Mutational analysis of a minibinder against nucleoside triphosphate pyrophosphatase

The starting design was an 82-residue minibinder that laid its first helix and several strands against a largely helical surface of nucleoside triphosphate pyrophosphatase.

Target sequence: MTQIILASASASRSALLTGAAITHSKIPAHLDEDALKDEYLLRGHSPKSVAVRLAEAKALHVSATNPGLVLGGDQVLQLEKDLISKSHDMDEARVLLKRMSGQTHYLHAGMALAENGHLVWSHVETAEMTVRHLSDEFIDTYLAESGDKILSSVGCYQLENTGVHLFDAIRGDYFTVLGLPLLPLLAQLRNMKVITA

Starting design: MKYEIVKEQTNPDEYKDFYKEVFEKYEELDMSGAVVELDGKDIAALASDLKDKDGNEYVLFNFKVTDGDDEYYRALLAKKLN

A model of the two together, with the target as the first chain:
């Protein structure tokens, strides 16, 4: 049975795999992701392409020294034409929530599989996230009740818990929003005979 | 494969300017995972194949170095030698 290695420190991506009964180990890629994001943007990559390129970079890096099938993943938030970075504190999270209020933003979730330092497969899925009008009172309550854990998510929300209160509409797959598009991943693993078809 | 080191960057605060300079001169081709021998140690690296306007081939290596308890990231631009 092929060993799957998750090249990510993301607890949420690991949890998605575990929930799907996909056995894996975790070996984080030790790359400067912010520097790589800047590199890809300077070369003219779209936010969607950045998500794919970062997922590929992580998978390739880990697969150079670790035998097995390596899964890389990355998720970026696009608001208008901007690629949004994670908030450092609750004051920044408040500013971002105000900016997203009443707007549609995009989550691009990139994935890649690599083996022996070479790319095997890559894929990207996009979710359209339509945020309702958020009152200042709601934002204050939301931040207080959600706590610091939301800072680990690029939009300051986790749809699987309190983040659901932000939205009027979501167009896209639930797993894409959570950061790992399981349906196309599982289809690829079946096609590769890594899991039972 | 033999390389001539062209430029390197170890200060994270300067990576944006470093990458900007690199990508103004070089076109990115392919990425792969590689092992780089540095100071007698094998280090896992991301290797990005590049070329300049004249078609000369380069590789941009990105990797992490551990020195005792310290960890830092390094970008190394190298020219492929024939």
């Amino acid at each position: 049975m092929t060993q799957i290695i998750l090249a990510s420190a993301s607890a949420s991506r690991s949890a998605l795999l575990t929930g799907a009964a996909i056995t894996h180990s975790k070996i984080p890629a030790h790359l400067d992701e912010d520097a790589l994001k800047d590199e890809y943007l300077l070369r003219g990559h779209s936010p969607k392409s950045v998500a794919v390129r970062l997922a590929e970079a992580k998978a390739l890096h880990v697969s150079a020294t670790n035998p097995g099938l390596v899964l890389g993943g990355d998720q970026v938030l696009q608001l208008e034409k901007d690629l949004i970075s994670k908030s450092h504190d609750m004051d920044e999270a408040r500013v971002l929530l105000k900016r997203m209020s009443g707007q549609t933003h995009y989550l691009h979730a990139g994935m890649a599989l690599a083996e022996n330092g070479h790319l095997v497969w890559s894929h990207v899925e996009t979710a359209e996230m339509t945020v309702r009008h958020l009152s200042d009172e709601f934002i204050d309550t939301y931040l207080a009740e959600s706590g610091d854990k939301i800072l680990s998510s690029v939009g300051c929300y986790q749809l699987e818990n309190t983040g659901v209160h932000l939205f009027d509409a979501i167009r896209g797959d639930y797993f894409t929003v959570l950061g790992l598009p399981l349906l196309p991943l599982l289809a690829q693993l079946r096609n590769m005979k890594v899991i039972t078809a | 494969m033999k390389y001539e080191i062209v430029k390197e960057q170890t200060n994270p605060d300067e990576y944006k300017d470093f990458y900007k300079e690199v990508f103004e001169k070089y076109e990115e081709l392919d990425m792969s995972g590689a092992v780089v021998e540095l100071d007698g140690k094998d280090i896992a690296a991301l290797a990005s194949d590049l070329k300049d306007k004249d078609g000369n081939e380069y590789v941009l290596f990105n990797f992490k170095v551990t020195d005792g308890d310290d960890e830092y990231y390094r970008a190394l631009l190298a020219k492929k030698l024939n």

On the binder's helix, Tyr15, Lys16, Tyr19 and Phe23 lined the target between Asp32 and Arg43. From the strands, Glu28 paired with two target arginines, while Met31 and Leu46 met over target Ala57 and Leu60. The backbones of binder Gly33 and Ala44 made hydrogen bonds across the interface, and binder Lys64 and Tyr73 rested on the target loop at His30.

All structures and binding outcomes here were predicted in silico, not measured. Each design was made from and compared with the reference, the best design up to that point. All mutations were in the binder.

(1) Ala44Tyr replaced a strand residue that touched target Thr65 and hydrogen-bonded through its backbone to target His61. The mutation was predicted to be severely damaging. No reliable bound arrangement emerged, probably because a ring could not fit where the chains approached so closely.

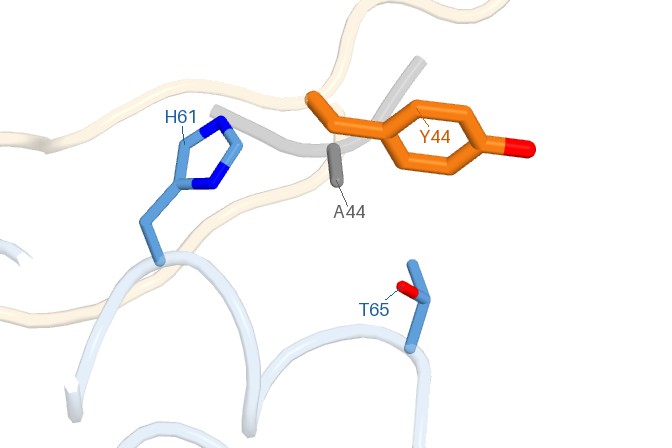
Ala44Tyr beside target His61 and Thr65, with the old side chain in gray, the new one in orange and target residues in blue. Dashes in these pictures mark polar contacts in a single prediction; some don't hold up in repeat predictions, and the text doesn't count them.

(2) Tyr19Lys exchanged a helix residue that lay against target Ala35 and Glu39. This was predicted to be advantageous, and the design became the reference. Lys19 gave up Ala35 but stayed against Glu39 and formed a salt bridge with it, a charge pairing that likely outweighed the lost packing.

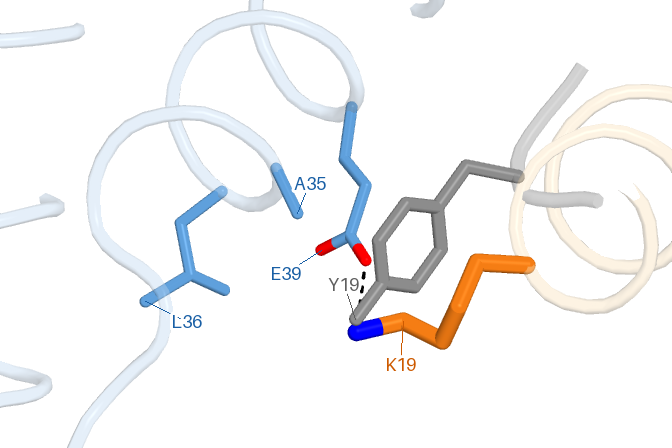
Tyr19Lys with target Ala35, Leu36 and Glu39.

(3) Glu28Arg reversed the charge of a strand residue that formed salt bridges with target Arg43 and Arg53. A damaging effect was predicted. Arg28 instead paired with target Glu39 and hydrogen-bonded to target Tyr40, while the backbone of binder Tyr26 gained a hydrogen bond to Arg43. These contacts apparently made up only in part for losing an acid between two arginines.

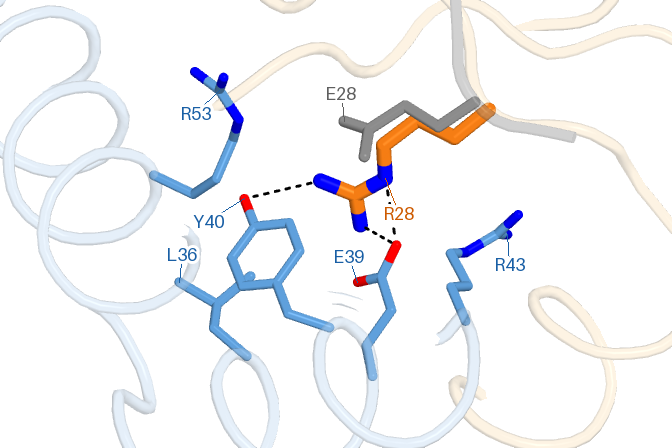
Glu28Arg among target Leu36, Glu39, Tyr40, Arg43 and Arg53.

(4) Gly33Leu added a side chain where the binder's second strand made a backbone-to-backbone hydrogen bond with target Gly117. It was predicted to be highly damaging. The binder could not be placed with confidence, suggesting that this backbone contact left no room for leucine.

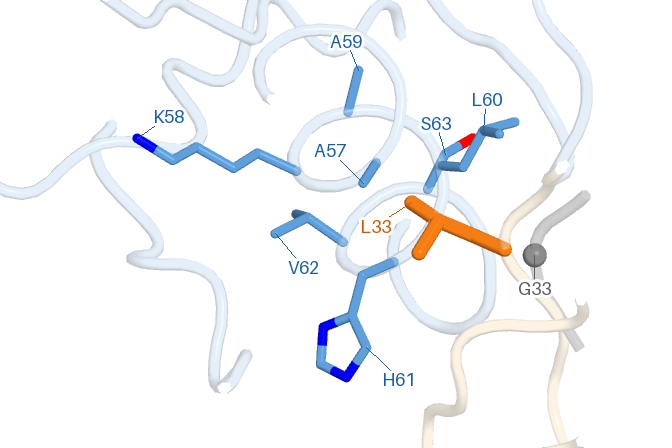
Gly33Leu laid onto the reference pose, with target residues Ala57 through Ser63.

(5) Lys64Gly removed a side chain on the fourth strand that leaned on target His30. The removal was predicted to be very damaging, and the binding position became uncertain. Lost packing and a more flexible strand may both have contributed.

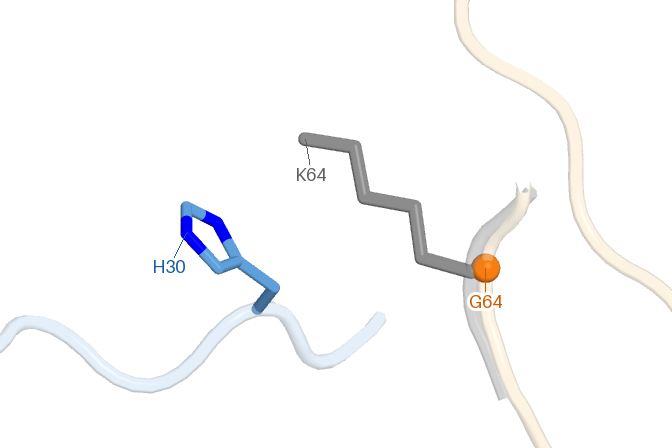
Lys64Gly superimposed on the reference pose beside target His30.

(6) Glu28Asn put a shorter, neutral residue in place of the acid that bridged target Arg43 and Arg53. The predicted effect was strongly damaging. Asn28 still touched Arg43, but both salt bridges were gone. Unlike arginine at this position, it found no other partner, which may explain the larger penalty.

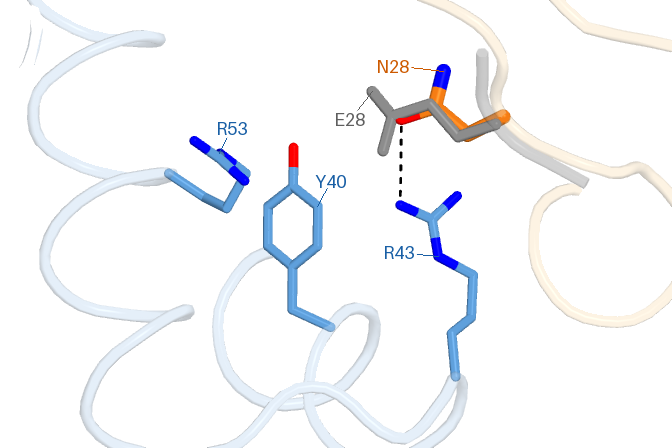
Glu28Asn with target Tyr40, Arg43 and Arg53.

(7) Lys19Phe + Ser32Gly changed the lysine paired with target Glu39 and a strand serine that only grazed target Leu60, Gly117 and His118. Together they were predicted to be severely damaging. Phe19 lay against target Ala35 and Glu39 without a salt bridge, and Gly32 kept faint contact with Leu60 and Gly117. The lost charge pair or a loosened strand could have been responsible, but this design did not separate them.

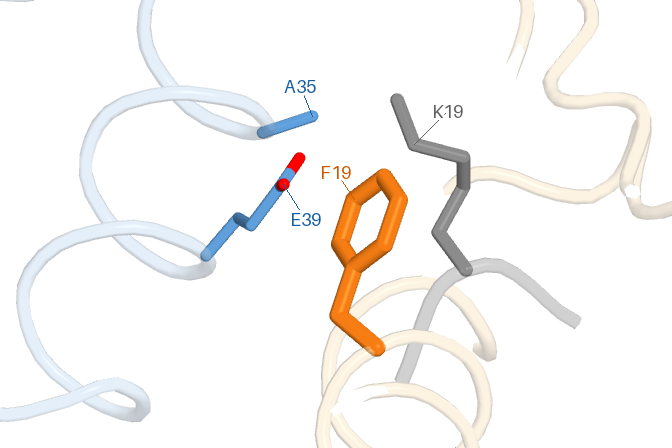
Lys19Phe beside target Ala35 and Glu39.

(8) Leu46His altered a residue on the third strand that nestled against target Leu31 and Ala57. This was predicted to be highly damaging. No dependable complex was obtained, presumably because a polar, rigid ring suited this hydrophobic patch poorly.

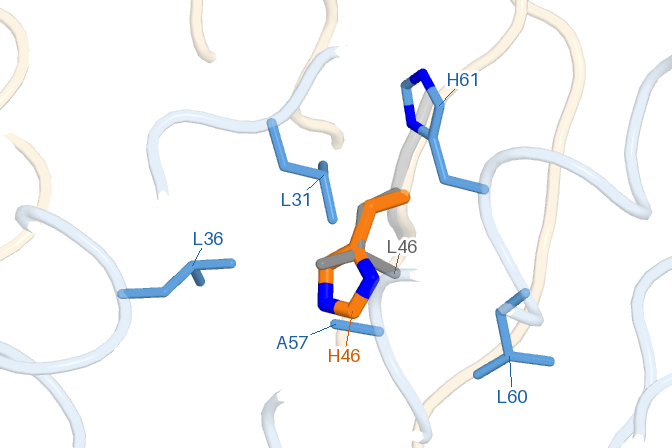
Leu46His among target Leu31, Leu36, Ala57, Leu60 and His61.

(9) Lys64Arg + Tyr73Phe changed two residues facing the same target loop. The lysine touched His30, while the tyrosine lay on Leu31 and Asp32 and hydrogen-bonded to the Leu31 backbone. The pair was predicted to be tolerated, with little net change, and the reference was kept. Both new residues preserved the packing, although the hydrogen bond was lost, suggesting that shape mattered more here than the hydroxyl.

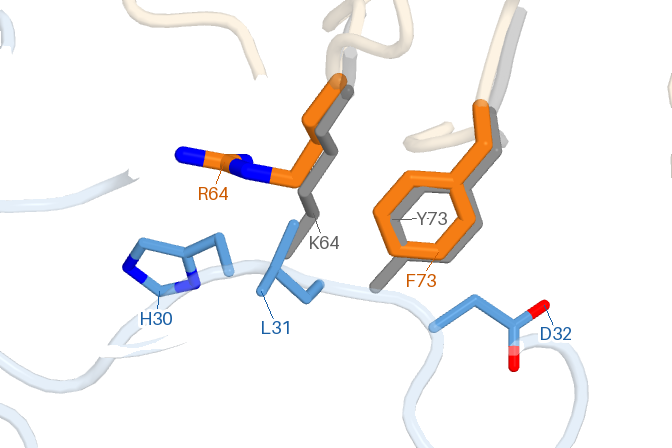
Lys64Arg + Tyr73Phe against target His30, Leu31 and Asp32.

(10) Glu24Tyr placed an aromatic ring at a helix position that contacted target Leu42. A very damaging effect was predicted, and the binder had no well-defined placement. The ring may have crowded this edge of the interface, although the original contact did not explain so large an effect.

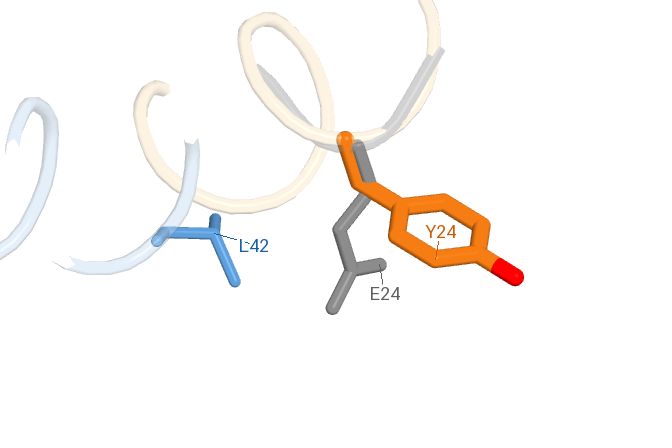
Glu24Tyr laid onto the reference pose near target Leu42.

(11) Glu71Ser removed a charge from a position on the fifth strand that had no persistent contact with the target. It was predicted to be advantageous and joined Lys19 in the new reference. Ser71 made no lasting contact either. Binder Tyr15 lost its packing against target Asp32, and binder Lys19 kept only its salt bridge to target Glu39. The contacts did not account for the gain.

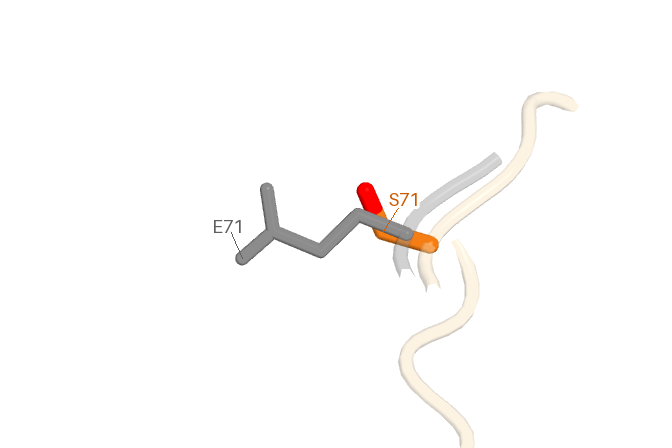
Glu71Ser, with no target residue near enough to be drawn.

(12) Ala44Val modestly enlarged the alanine that sat against target His61 and Thr65 and bonded to His61 through its backbone. The change was predicted to be severely damaging. As with tyrosine, no convincing bound arrangement was found, implying that even two extra methyl groups exceeded the available space.

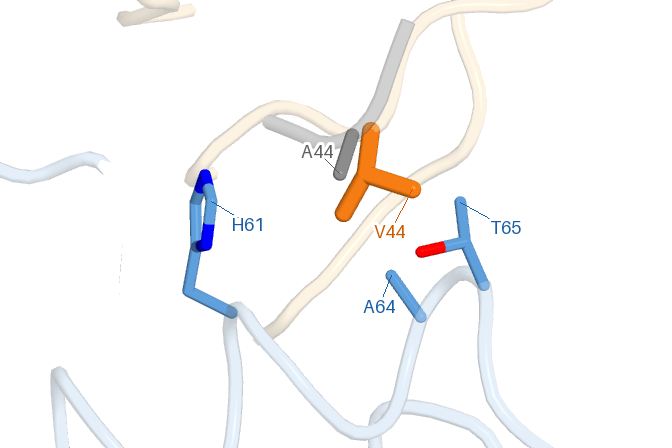
Ala44Val overlaid on the reference pose with target His61, Ala64 and Thr65.

(13) Lys19Phe + Ala75Lys replaced the salt-bridge partner of target Glu39 and an alanine on the fifth strand that had no consistent target contact. The combination was predicted to be advantageous and became the reference, retaining Ser71. Phe19 spread across target Ala35, Glu39 and Leu42, while Lys75 brushed target Asp32 and Ala35. Binder Tyr15 and Phe23 gained packing against Ala35 and Leu42, respectively, and binder Glu28 hydrogen-bonded to target His45. Meanwhile, binder Ala44 left target Thr65, and binder Tyr73 lost its hydrogen bond to target Leu31. Broader helix packing and a positive charge near Asp32 may both have helped, so neither mutation could be credited alone. The contrast with design 7 suggested that Ser32Gly had been harmful there, or that Phe19 depended on Lys75 or Ser71.

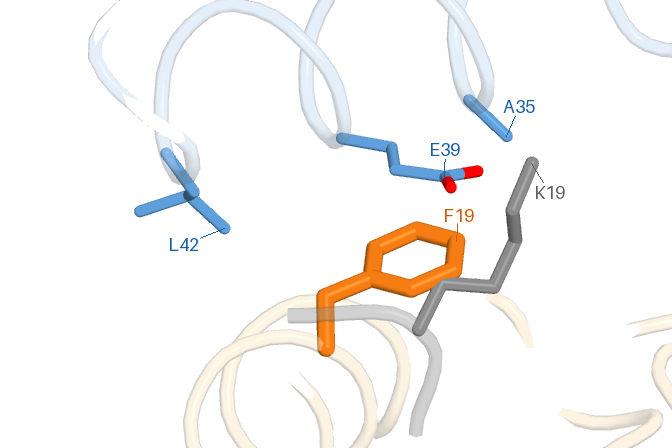
Lys19Phe with target Ala35, Glu39 and Leu42, the previous binder laid onto the new pose.

(14) Lys64Tyr substituted a ring for the lysine resting on target His30. This was predicted to be strongly damaging. Tyr64 still touched His30 and binder Lys16 reached target Leu42, but binder Ala44 lost its backbone hydrogen bond to target His61. Taken with the glycine and arginine designs, the result pointed to a preference for a long, flexible, positively charged side chain.

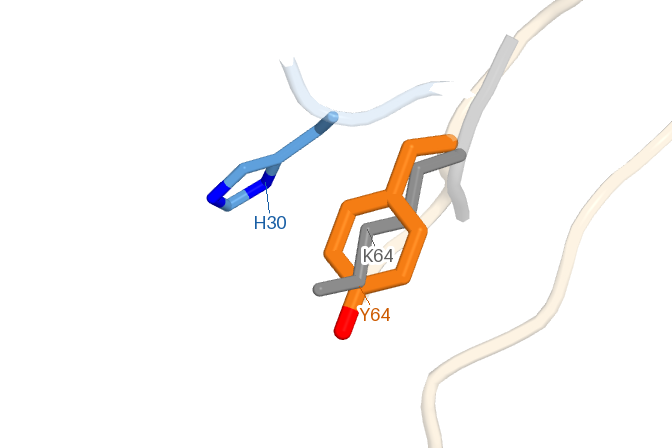
Lys64Tyr beside target His30.

(15) Tyr73Phe, now on its own, removed the hydroxyl from the ring lying on target Leu31 and Asp32. It was predicted to be tolerated, with essentially no change, and was not carried forward. Phe73 kept both contacts, binder Ala44 gained packing against target His61 and Thr65, and binder Leu46 lost contact with Leu31. The ring thus appeared sufficient at this position.

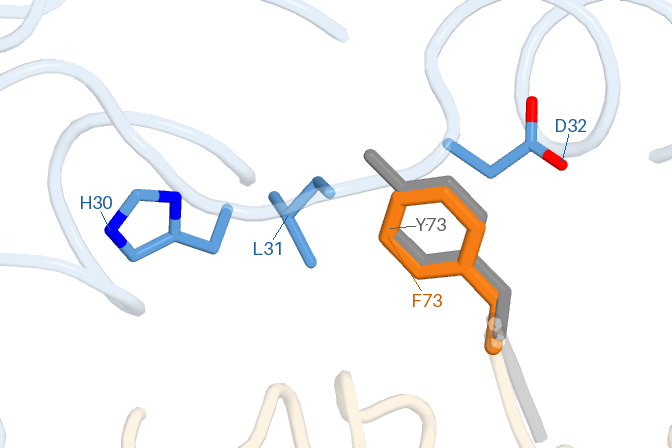
Tyr73Phe with target His30, Leu31 and Asp32.

(16) Gly33His introduced a polar ring at the glycine whose backbone bonded to target Gly117. The predicted outcome was highly damaging, with no trustworthy placement of the binder. Histidine and leucine fared alike despite their different polarity, so bulk was the likely cause.

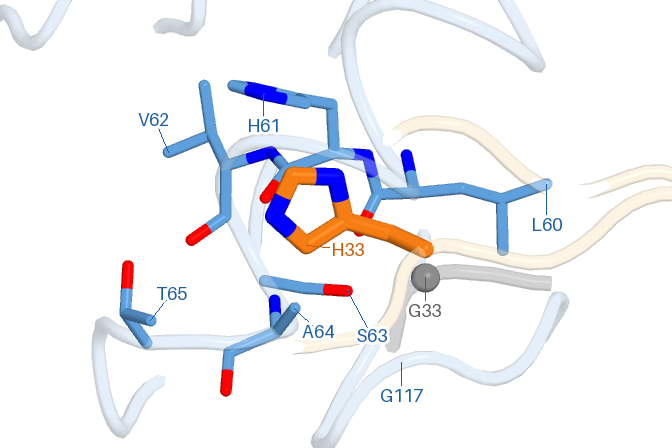
Gly33His laid onto the reference pose, with target Leu60 through Thr65 and Gly117.

(17) Ala45Gly removed the methyl group from a residue on the third strand that made only glancing contact with target His61. It was predicted to be very damaging. Gly45 still skimmed His61, but neighbouring binder Leu46 lost its packing against target Leu31. Glycine may have loosened the strand that positioned both Ala44 and Leu46.

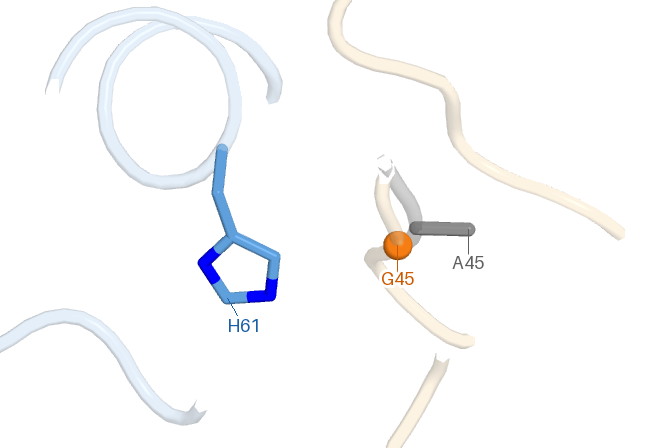
Ala45Gly near target His61.

Design 13 was the best overall. It differed from the start by Tyr19Phe + Glu71Ser + Ala75Lys, a set predicted to be strongly advantageous, and its interface was modelled with confidence.

Final design: MKYEIVKEQTNPDEYKDFFKEVFEKYEELDMSGAVVELDGKDIAALASDLKDKDGNEYVLFNFKVTDGDDSYYRKLLAKKLN

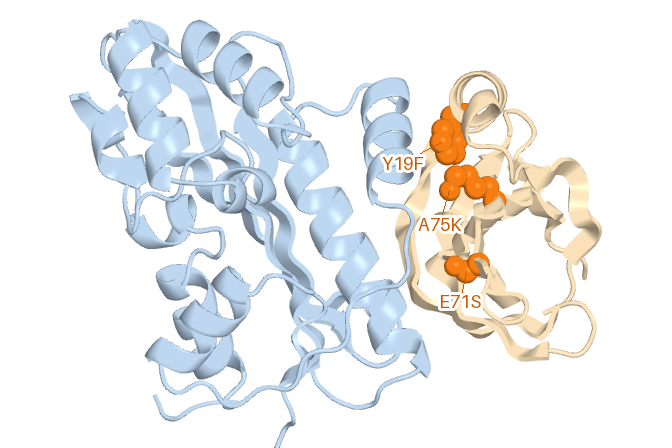
The final complex, with the target in pale blue, the binder in pale orange and side chains that differ from the start as orange spheres.

Overall, the predictions favored a binder with hydrophobic Leu46 on the target patch of Leu31, Leu36, Ala57 and Leu60, an acid at position 28 facing target Arg43 and Arg53, and a long basic residue at 64 against target His30. Either tyrosine or phenylalanine served at binder position 73. In the best design, aromatic residues at binder positions 15, 19 and 23 covered the target helix from Ala35 to Arg43, accompanied by Ser71 and Lys75 on the fifth strand; lysine at 19 was also preferred to the original tyrosine. Binder Met31 and Val35 added packing but were not varied. Where the binder's backbone met the target, the predictions favored keeping Gly33 and Ala44 small. They disfavored added bulk at those two sites, histidine at 46, loss of the acid at 28, tyrosine at 24 or 64, and new glycines in the strands at 45, 64 and possibly 32.